Interviewer: What is the target?

Designer: A Treponema 3-hydroxymyristoyl/3-hydroxydecanoyl-(acyl carrier protein) dehydratase, or possibly one domain of it.

Interviewer: And the site?

Designer: It spans short helices, a strand and loops rich in aromatic residues. Every structure here, and every gain, loss or tie, is a computational estimate rather than a measurement.

Interviewer: The target sequence is: MIHGIGEEEVIEKSESSVSLRVKIPAESDYFDGHFPAFKLLPAVAQIDLLAHYAQKYFGLPLSTPSIKRFKFSGKILPDTVVIFSIHYDKEKGRVTFEVTDASDGKSYSSGGYSV

The starting minibinder, our first incumbent, is: LVTEADVELYRRILAALIAEDQAALRRLAAEARREGADAILPSRRRYVRLGVRFPPGSRVEIRRVDDDWNAYVIIDPDGREVFTEVFPSPDRLQ

Backbone model:
């Protein structure tokens, strides 16, 4: 369990990609201070989860992502269930990701970074 | 509880992260505590711990998205938008 987030459910997995079903519970301390009267999952929490899953599933370092493009344009509210999709291009040393709503496929966030 | 002061403080934190200016990050944390604006300090701490790197020479803008939402946008020296984070408009508390 990381920051009150339970174990993810693996929907799809290969050598270079994973799709993970994850509930973002209202009790997660990722919401601390963001914001006291209106809980909204911050970009840095999604980057932290991405780094965690990249380490767990691809053996990549937990820290030092070099941002190529990150877009956190969706509003992830408490108790939202998301699909965290991650692809690792080993030849280019690049990770790409997308966070979508598990029920209707709405895109919340996407991006890529170099390792 | 998103105020204009909180928005500006977070913008300055992003700018300090881009510059890799650890002294500025410490000064901004102290300023936030003195002004009672310390709600954003967990996010600052997570960025520092992760060691996130932005393209050197990038800048931060605040951009209106719609009536209820704004965004921080980080723009690299070539004019590419490399980071966007939406946040609630301080003028339109929910």

Each mutation is in the binder, and each mutant is compared with the incumbent, the best design so far. In the third strand, F83 packs against target A43 and F72. Characterise the effect of F83S on binding.

Designer: Predicted binding suffers. Serine only grazes target F70 and F72, probably leaving this greasy patch poorly covered.

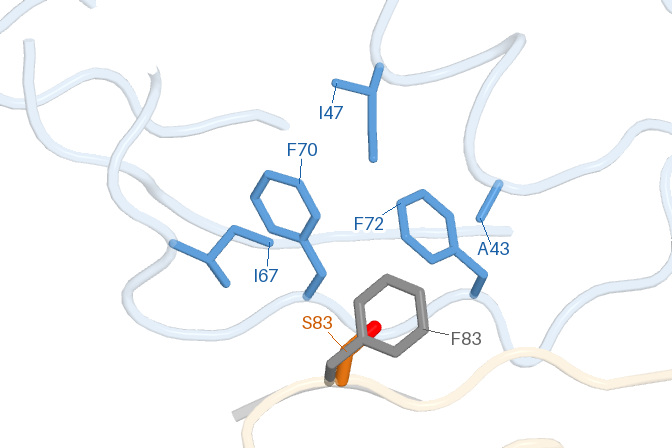
F83S beside target A43, F70 and F72, with the old side chain gray, the new one orange and target residues blue. These views use one predicted model apiece and draw its polar contacts as dashes; a bond that most other predictions lack is treated as absent in the text.

Interviewer: W69, in the second strand, touches target F38, L40 and K75. Briefly: W69M and binding?

Designer: No real effect is predicted. Methionine keeps only the K75 contact, so the broad ring seems dispensable. The incumbent stays, as with any tie.

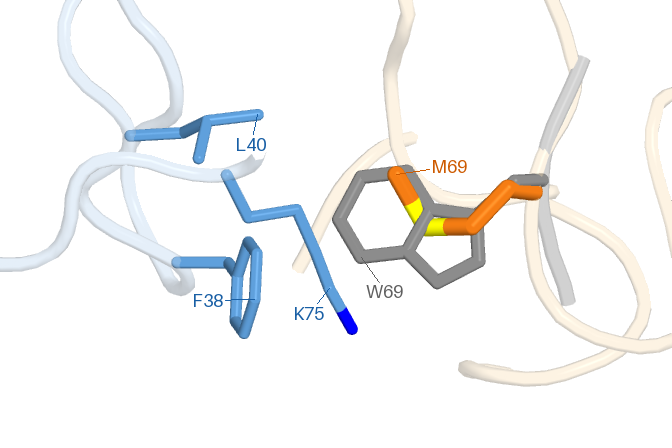
W69M with target F38, L40 and K75.

Interviewer: R49, in the third helix, has no steady target contact. Could you help me understand how R49E affects recognition?

Designer: Modelled recognition looks essentially the same. Glutamate merely brushes target L62, and this position is probably too peripheral for charge reversal to matter.

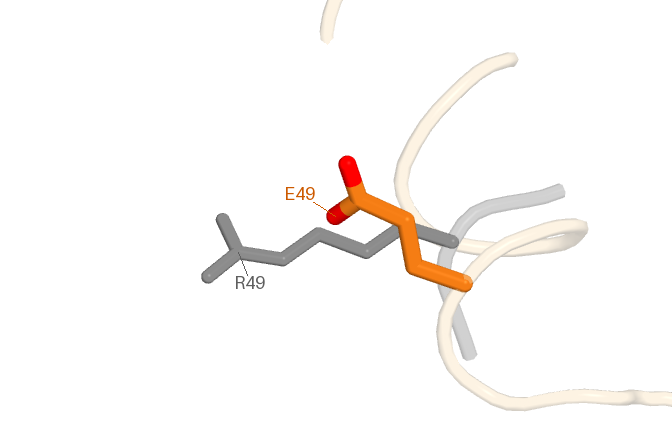
R49E, with no target residue close enough to draw.

Interviewer: Y47, in that helix, rests on target V44. Your verdict on Y47R: help, hindrance or neither?

Designer: Neither, by prediction. Arginine finds no steady partner and the pose shifts, bringing binder D6 against target F35 and P36. Such new contacts may offset the losses.

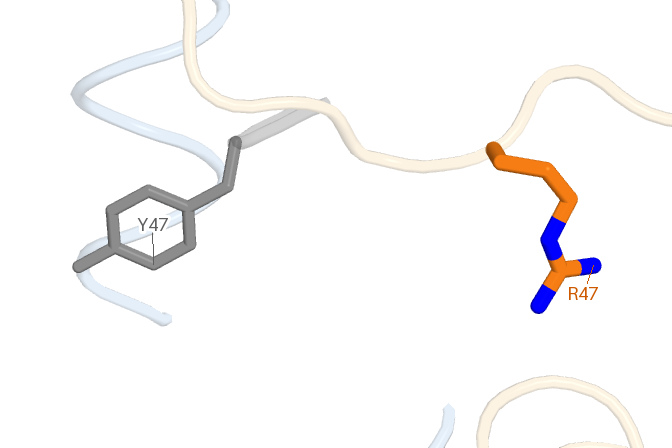
Y47R, with the old binder laid onto the new pose and no target residue close enough to draw.

Interviewer: P88, in the third strand, lies against target F35 and F38. Characterise the effect of P88Y.

Designer: Computed binding suffers. Tyrosine keeps F38 but loses F35, suggesting that compact proline fits this aromatic pair better.

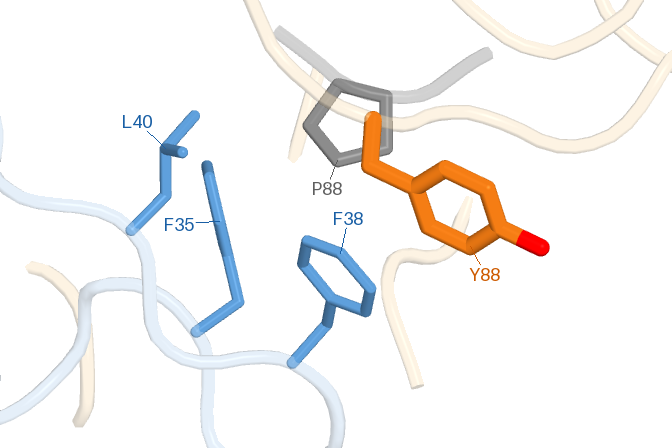
P88Y with target F35, F38 and L40.

Interviewer: S43, in the third helix, only skims target H34, P42 and V44. Briefly: S43Q and binding?

Designer: It improves predicted binding, and this mutant becomes the incumbent. Glutamine packs against target P42 and V44 and hydrogen-bonds to the backbone of target D32. Its extra length apparently bridges a gap that serine cannot.

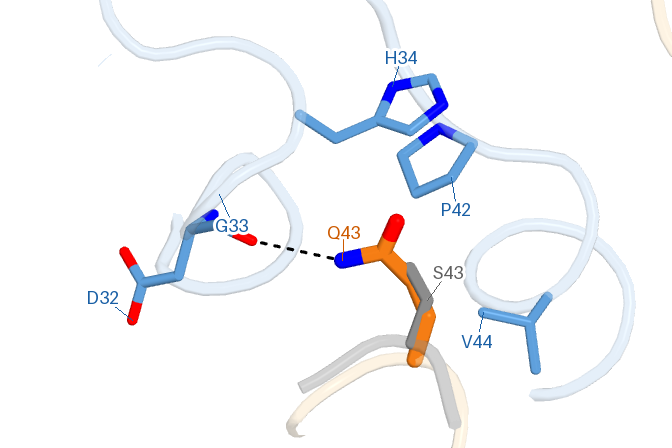
S43Q with target D32, H34, P42 and V44.

Interviewer: L50, in the third helix, packs against target I47 and D48, with a backbone hydrogen bond to T64. Binder R53, in the following loop, bonds backbone to backbone with target P65 and I67. I wonder what L50I+R53P does to recognition.

Designer: Recognition suffers in the model. Isoleucine keeps the packing and proline touches target T64 and I67, but all those backbone bonds disappear. Proline lacks an amide hydrogen and isoleucine branches near the backbone, so either could be responsible.

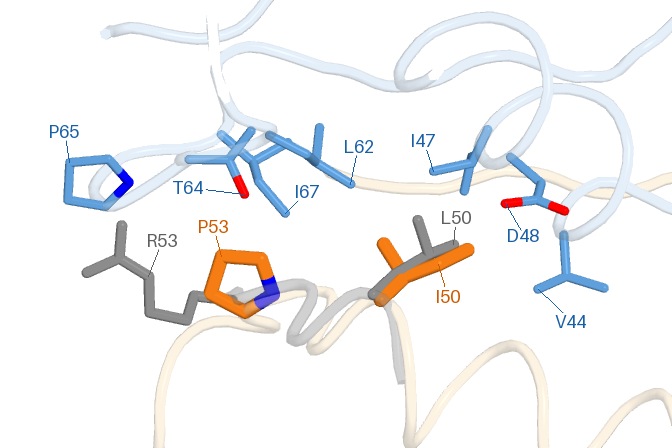
L50I+R53P with target I47, D48, T64, P65 and I67.

Interviewer: Binder P42, in the third helix, hardly reaches target D32. V86, in the third strand, pairs with the backbone of target F72 and touches S73. Is P42H+V86I a help, a hindrance or neither?

Designer: A predicted help, and both mutations carry forward into the new incumbent. Histidine hydrogen-bonds to target D32, while isoleucine keeps valine's contacts and adds target K75. A donor for the aspartate and fuller packing both look useful, but I cannot divide the credit.

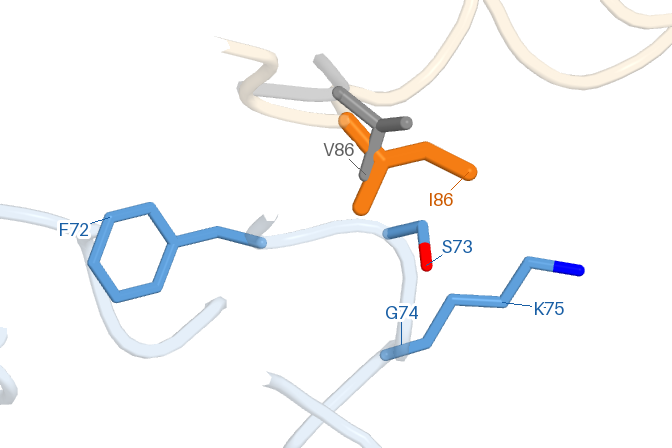
V86I with target F72, S73, G74 and K75.

Interviewer: Binder I40, in the third helix, now touches target G33. Characterise the effect of I40L.

Designer: Binding is expected to suffer. Leucine still touches G33, but hydrogen bonds vanish from binder H42 to target D32 and from binder Q43 to the target Y30 backbone. Its different branching may nudge the helix.

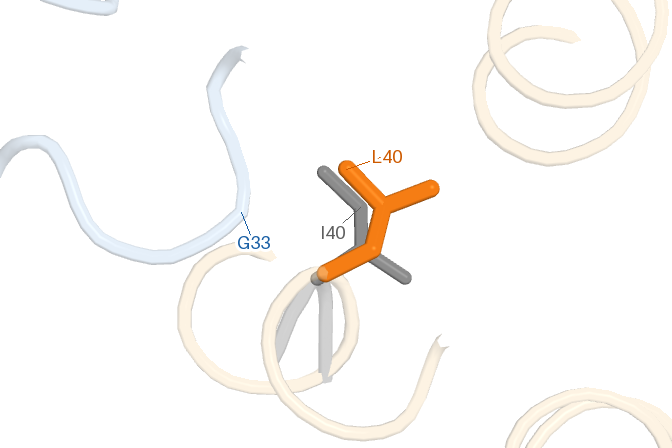
I40L with target G33.

Interviewer: R46, in the same helix, forms a salt bridge with target D29 and packs against Y30 and V44. L50 still sits on target I47 and D48. Briefly: R46M+L50S?

Designer: It impairs predicted binding. Methionine keeps the packing without the salt bridge, and serine keeps only the backbone bond to target T64. Either the missing charge or the missing bulk could explain it.

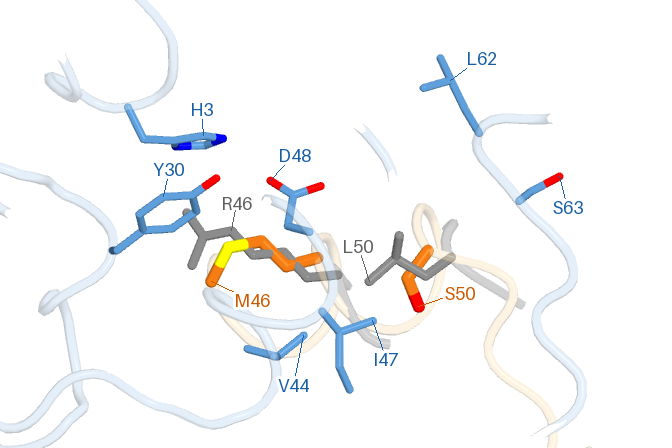
R46M+L50S with target Y30, V44, I47 and D48.

Interviewer: Help me understand L50Q, which changes only that leucine on target I47 and D48.

Designer: Predicted recognition suffers badly. Yet glutamine keeps leucine's contacts and adds a hydrogen bond to D48. I infer that burying a polar amide beside target I47 costs more than the bond repays.

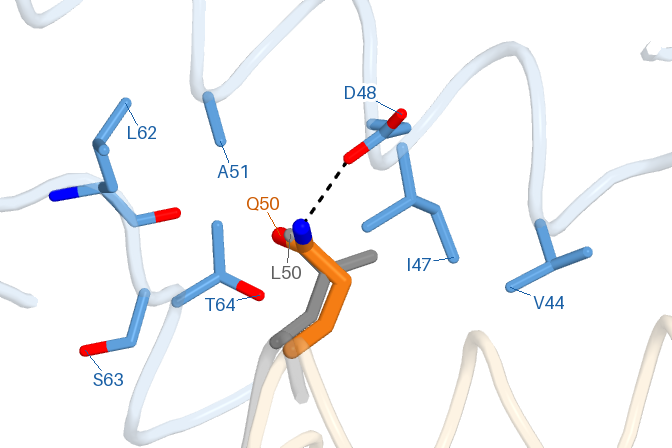
L50Q with target I47, D48, A51 and T64.

Interviewer: L1, at the binder's tip, grazes target A37, and L50 has those same partners. Your verdict on L1Q+L50K?

Designer: A large hindrance, as computed. Glutamine still just grazes A37. Lysine forms a salt bridge with target D48 but loses the I47 packing and the T64 backbone bond. I suspect the lysine, though this pair cannot establish that.

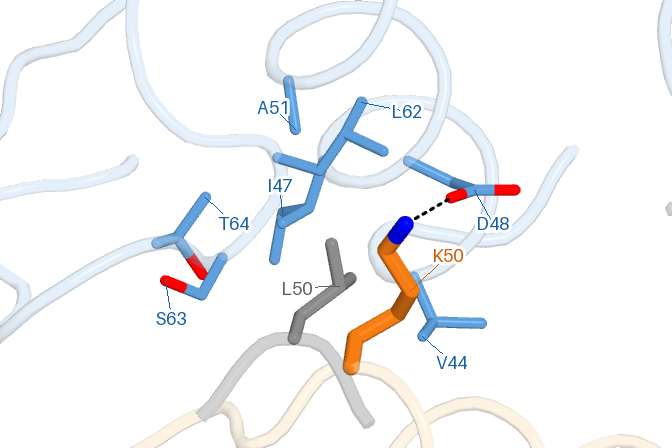
L50K with target I47, D48, A51 and T64.

Interviewer: Back to Y47, resting on target V44. Characterise the effect of Y47D.

Designer: Modelled binding suffers. Aspartate has no steady contact, and binder H42 loses target D32. Arginine also gave up V44 and was tolerated, so the trouble may be negative charge near an acidic site, or a disturbed helix.

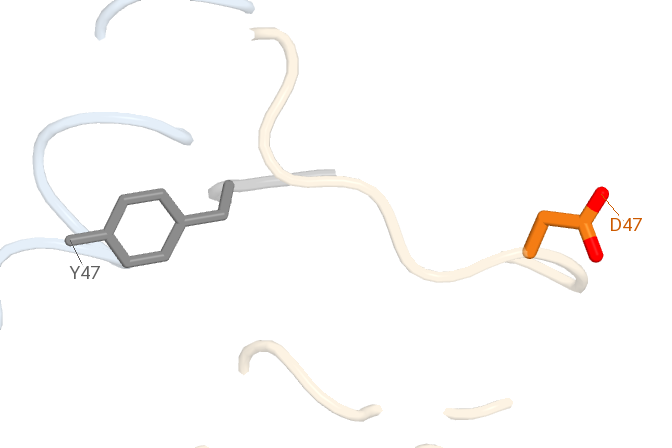
Y47D, with the old binder laid onto the new pose and no target residue close enough to draw.

Interviewer: I86 pairs with the backbone of target F72 and touches S73 and K75. Briefly: I86P and binding?

Designer: It impairs it, by prediction. Proline packs against all three but loses the backbone hydrogen bond. It cannot donate one, so the pairing of binder and target strands probably weakens.

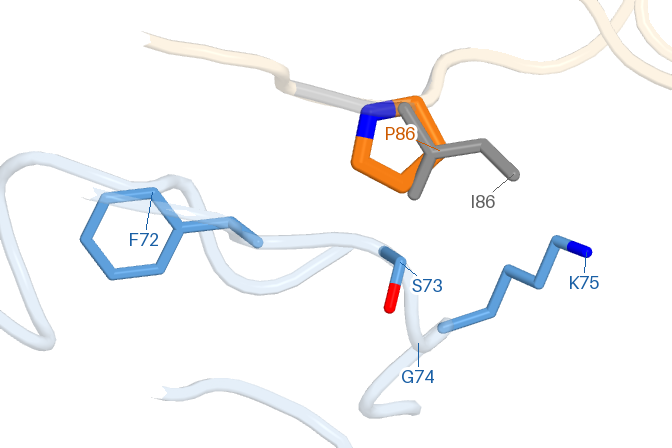
I86P with target F72, S73, G74 and K75.

Interviewer: E85, in that strand, hydrogen-bonds to target H34 and the backbone of A43. P88 lies against target F35 and F38. I wonder how E85D+P88K affects recognition.

Designer: Computed recognition suffers. Aspartate touches A43 but makes neither bond, presumably being too short. Lysine loses F35, as tyrosine did, so both mutations are suspects.

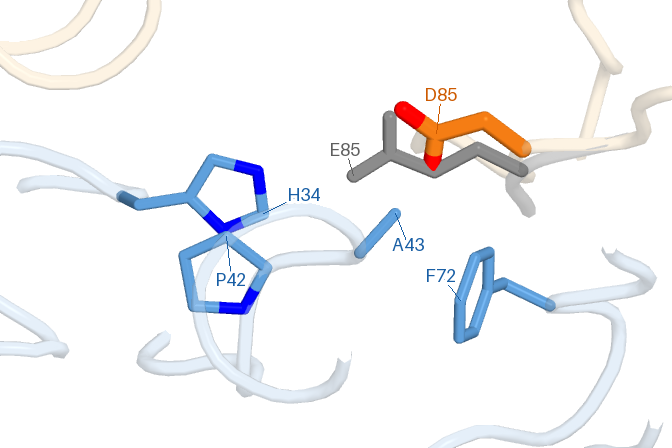
E85D with target H34, P42, A43 and F72.

Interviewer: Now L50K alone, replacing the leucine that packs against target I47 and D48. Help, hindrance or neither?

Designer: A severe predicted hindrance. Lysine only brushes target S63 and T64, with no salt bridge this time. It does large damage without L1Q and, together with the glutamine result, suggests that this spot needs a hydrophobic side chain.

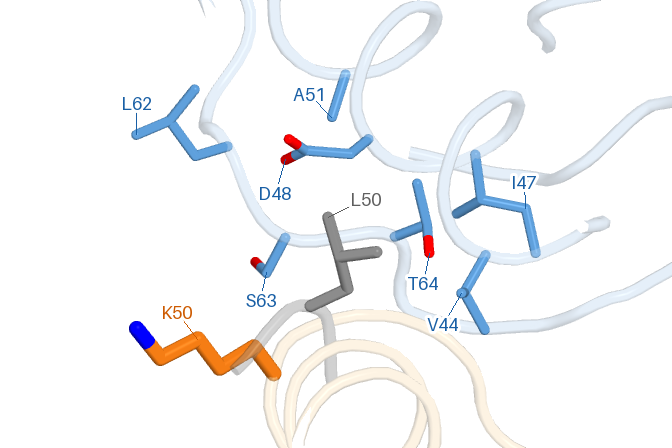
L50K with target I47, D48, S63 and T64.

Interviewer: Characterise the effect of L1V, where leucine grazes target A37.

Designer: Predicted binding is essentially unaltered. Valine is just as loosely in touch with A37, so this terminus probably contributes little.

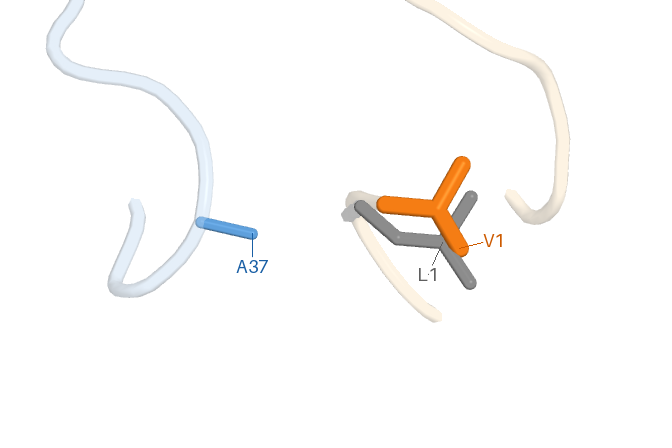
L1V with target A37.

Interviewer: I40 packs against target G33. Briefly: I40V and binding?

Designer: Little or no effect is expected. Valine loses the contact, so touching G33 seems inessential. It shares isoleucine's branching near the backbone, which may be why it is tolerated where leucine is not.

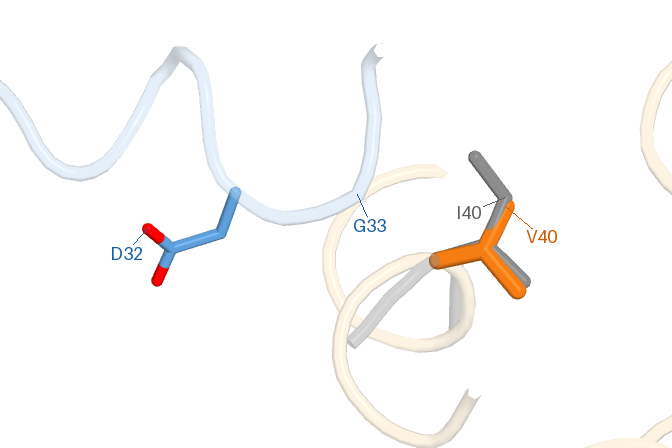
I40V with target D32 and G33.

Interviewer: D6, in the first helix, touches target F35, and E85 bonds to target H34 and A43. Could you explain what D6N+E85F does to recognition?

Designer: Recognition suffers in the prediction. Asparagine has no steady contact, and phenylalanine packs against target A43 and F72 but cannot make glutamate's hydrogen bonds. Losing those is a plausible cause, though D6N may contribute.

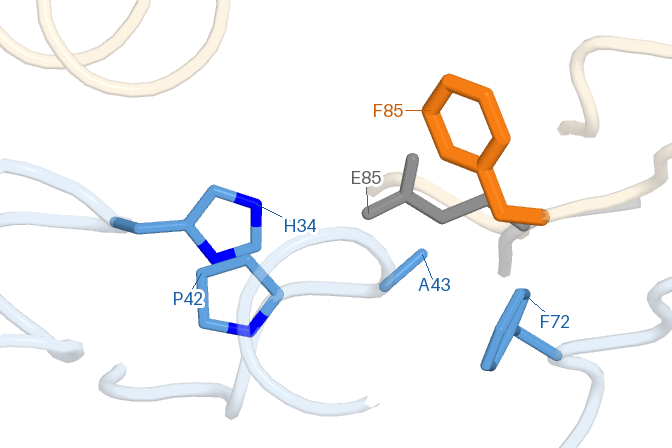
E85F with target H34, P42, A43 and F72.

Interviewer: Which design is best overall?

Designer: The incumbent carrying P42H+S43Q+V86I. It is predicted to bind better than the start, with a confidently modelled interface.

Its sequence is: LVTEADVELYRRILAALIAEDQAALRRLAAEARREGADAILHQRRRYVRLGVRFPPGSRVEIRRVDDDWNAYVIIDPDGREVFTEIFPSPDRLQ

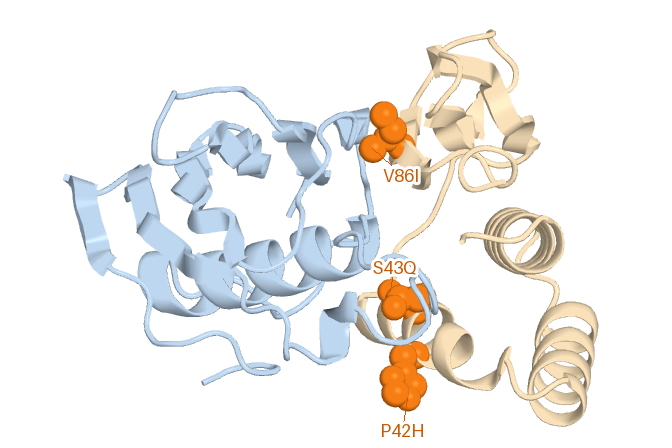
The final complex, with the target pale blue, the binder pale orange and side chains that differ from the start as orange spheres.

Interviewer: What does this target want from a binder?

Designer: The predictions favor a helix and a strand working together. On the helix, the most sensitive position tested is 50, where leucine covers target I47. Glutamine and lysine fare far worse there, even when they bond to target D48. Polar side chains suit the area around target D29 and D32: glutamine at binder 43 has direct support, while the evidence for H42 and R46 comes from paired mutations.

On the strand, the predictions favor intact backbone pairing with target F70 and F72, phenylalanine at 83, isoleucine rather than proline at 86, and compact proline at 88 against target F35 and F38. Glutamate at 85 looks useful for reaching target H34 and A43, though it is never changed alone.

Binder positions 1, 49 and 69 tolerate the substitutions tried alone. The predictions argue against leucine at 40, aspartate at 47, and trading hydrophobic packing or backbone pairing for a new polar contact.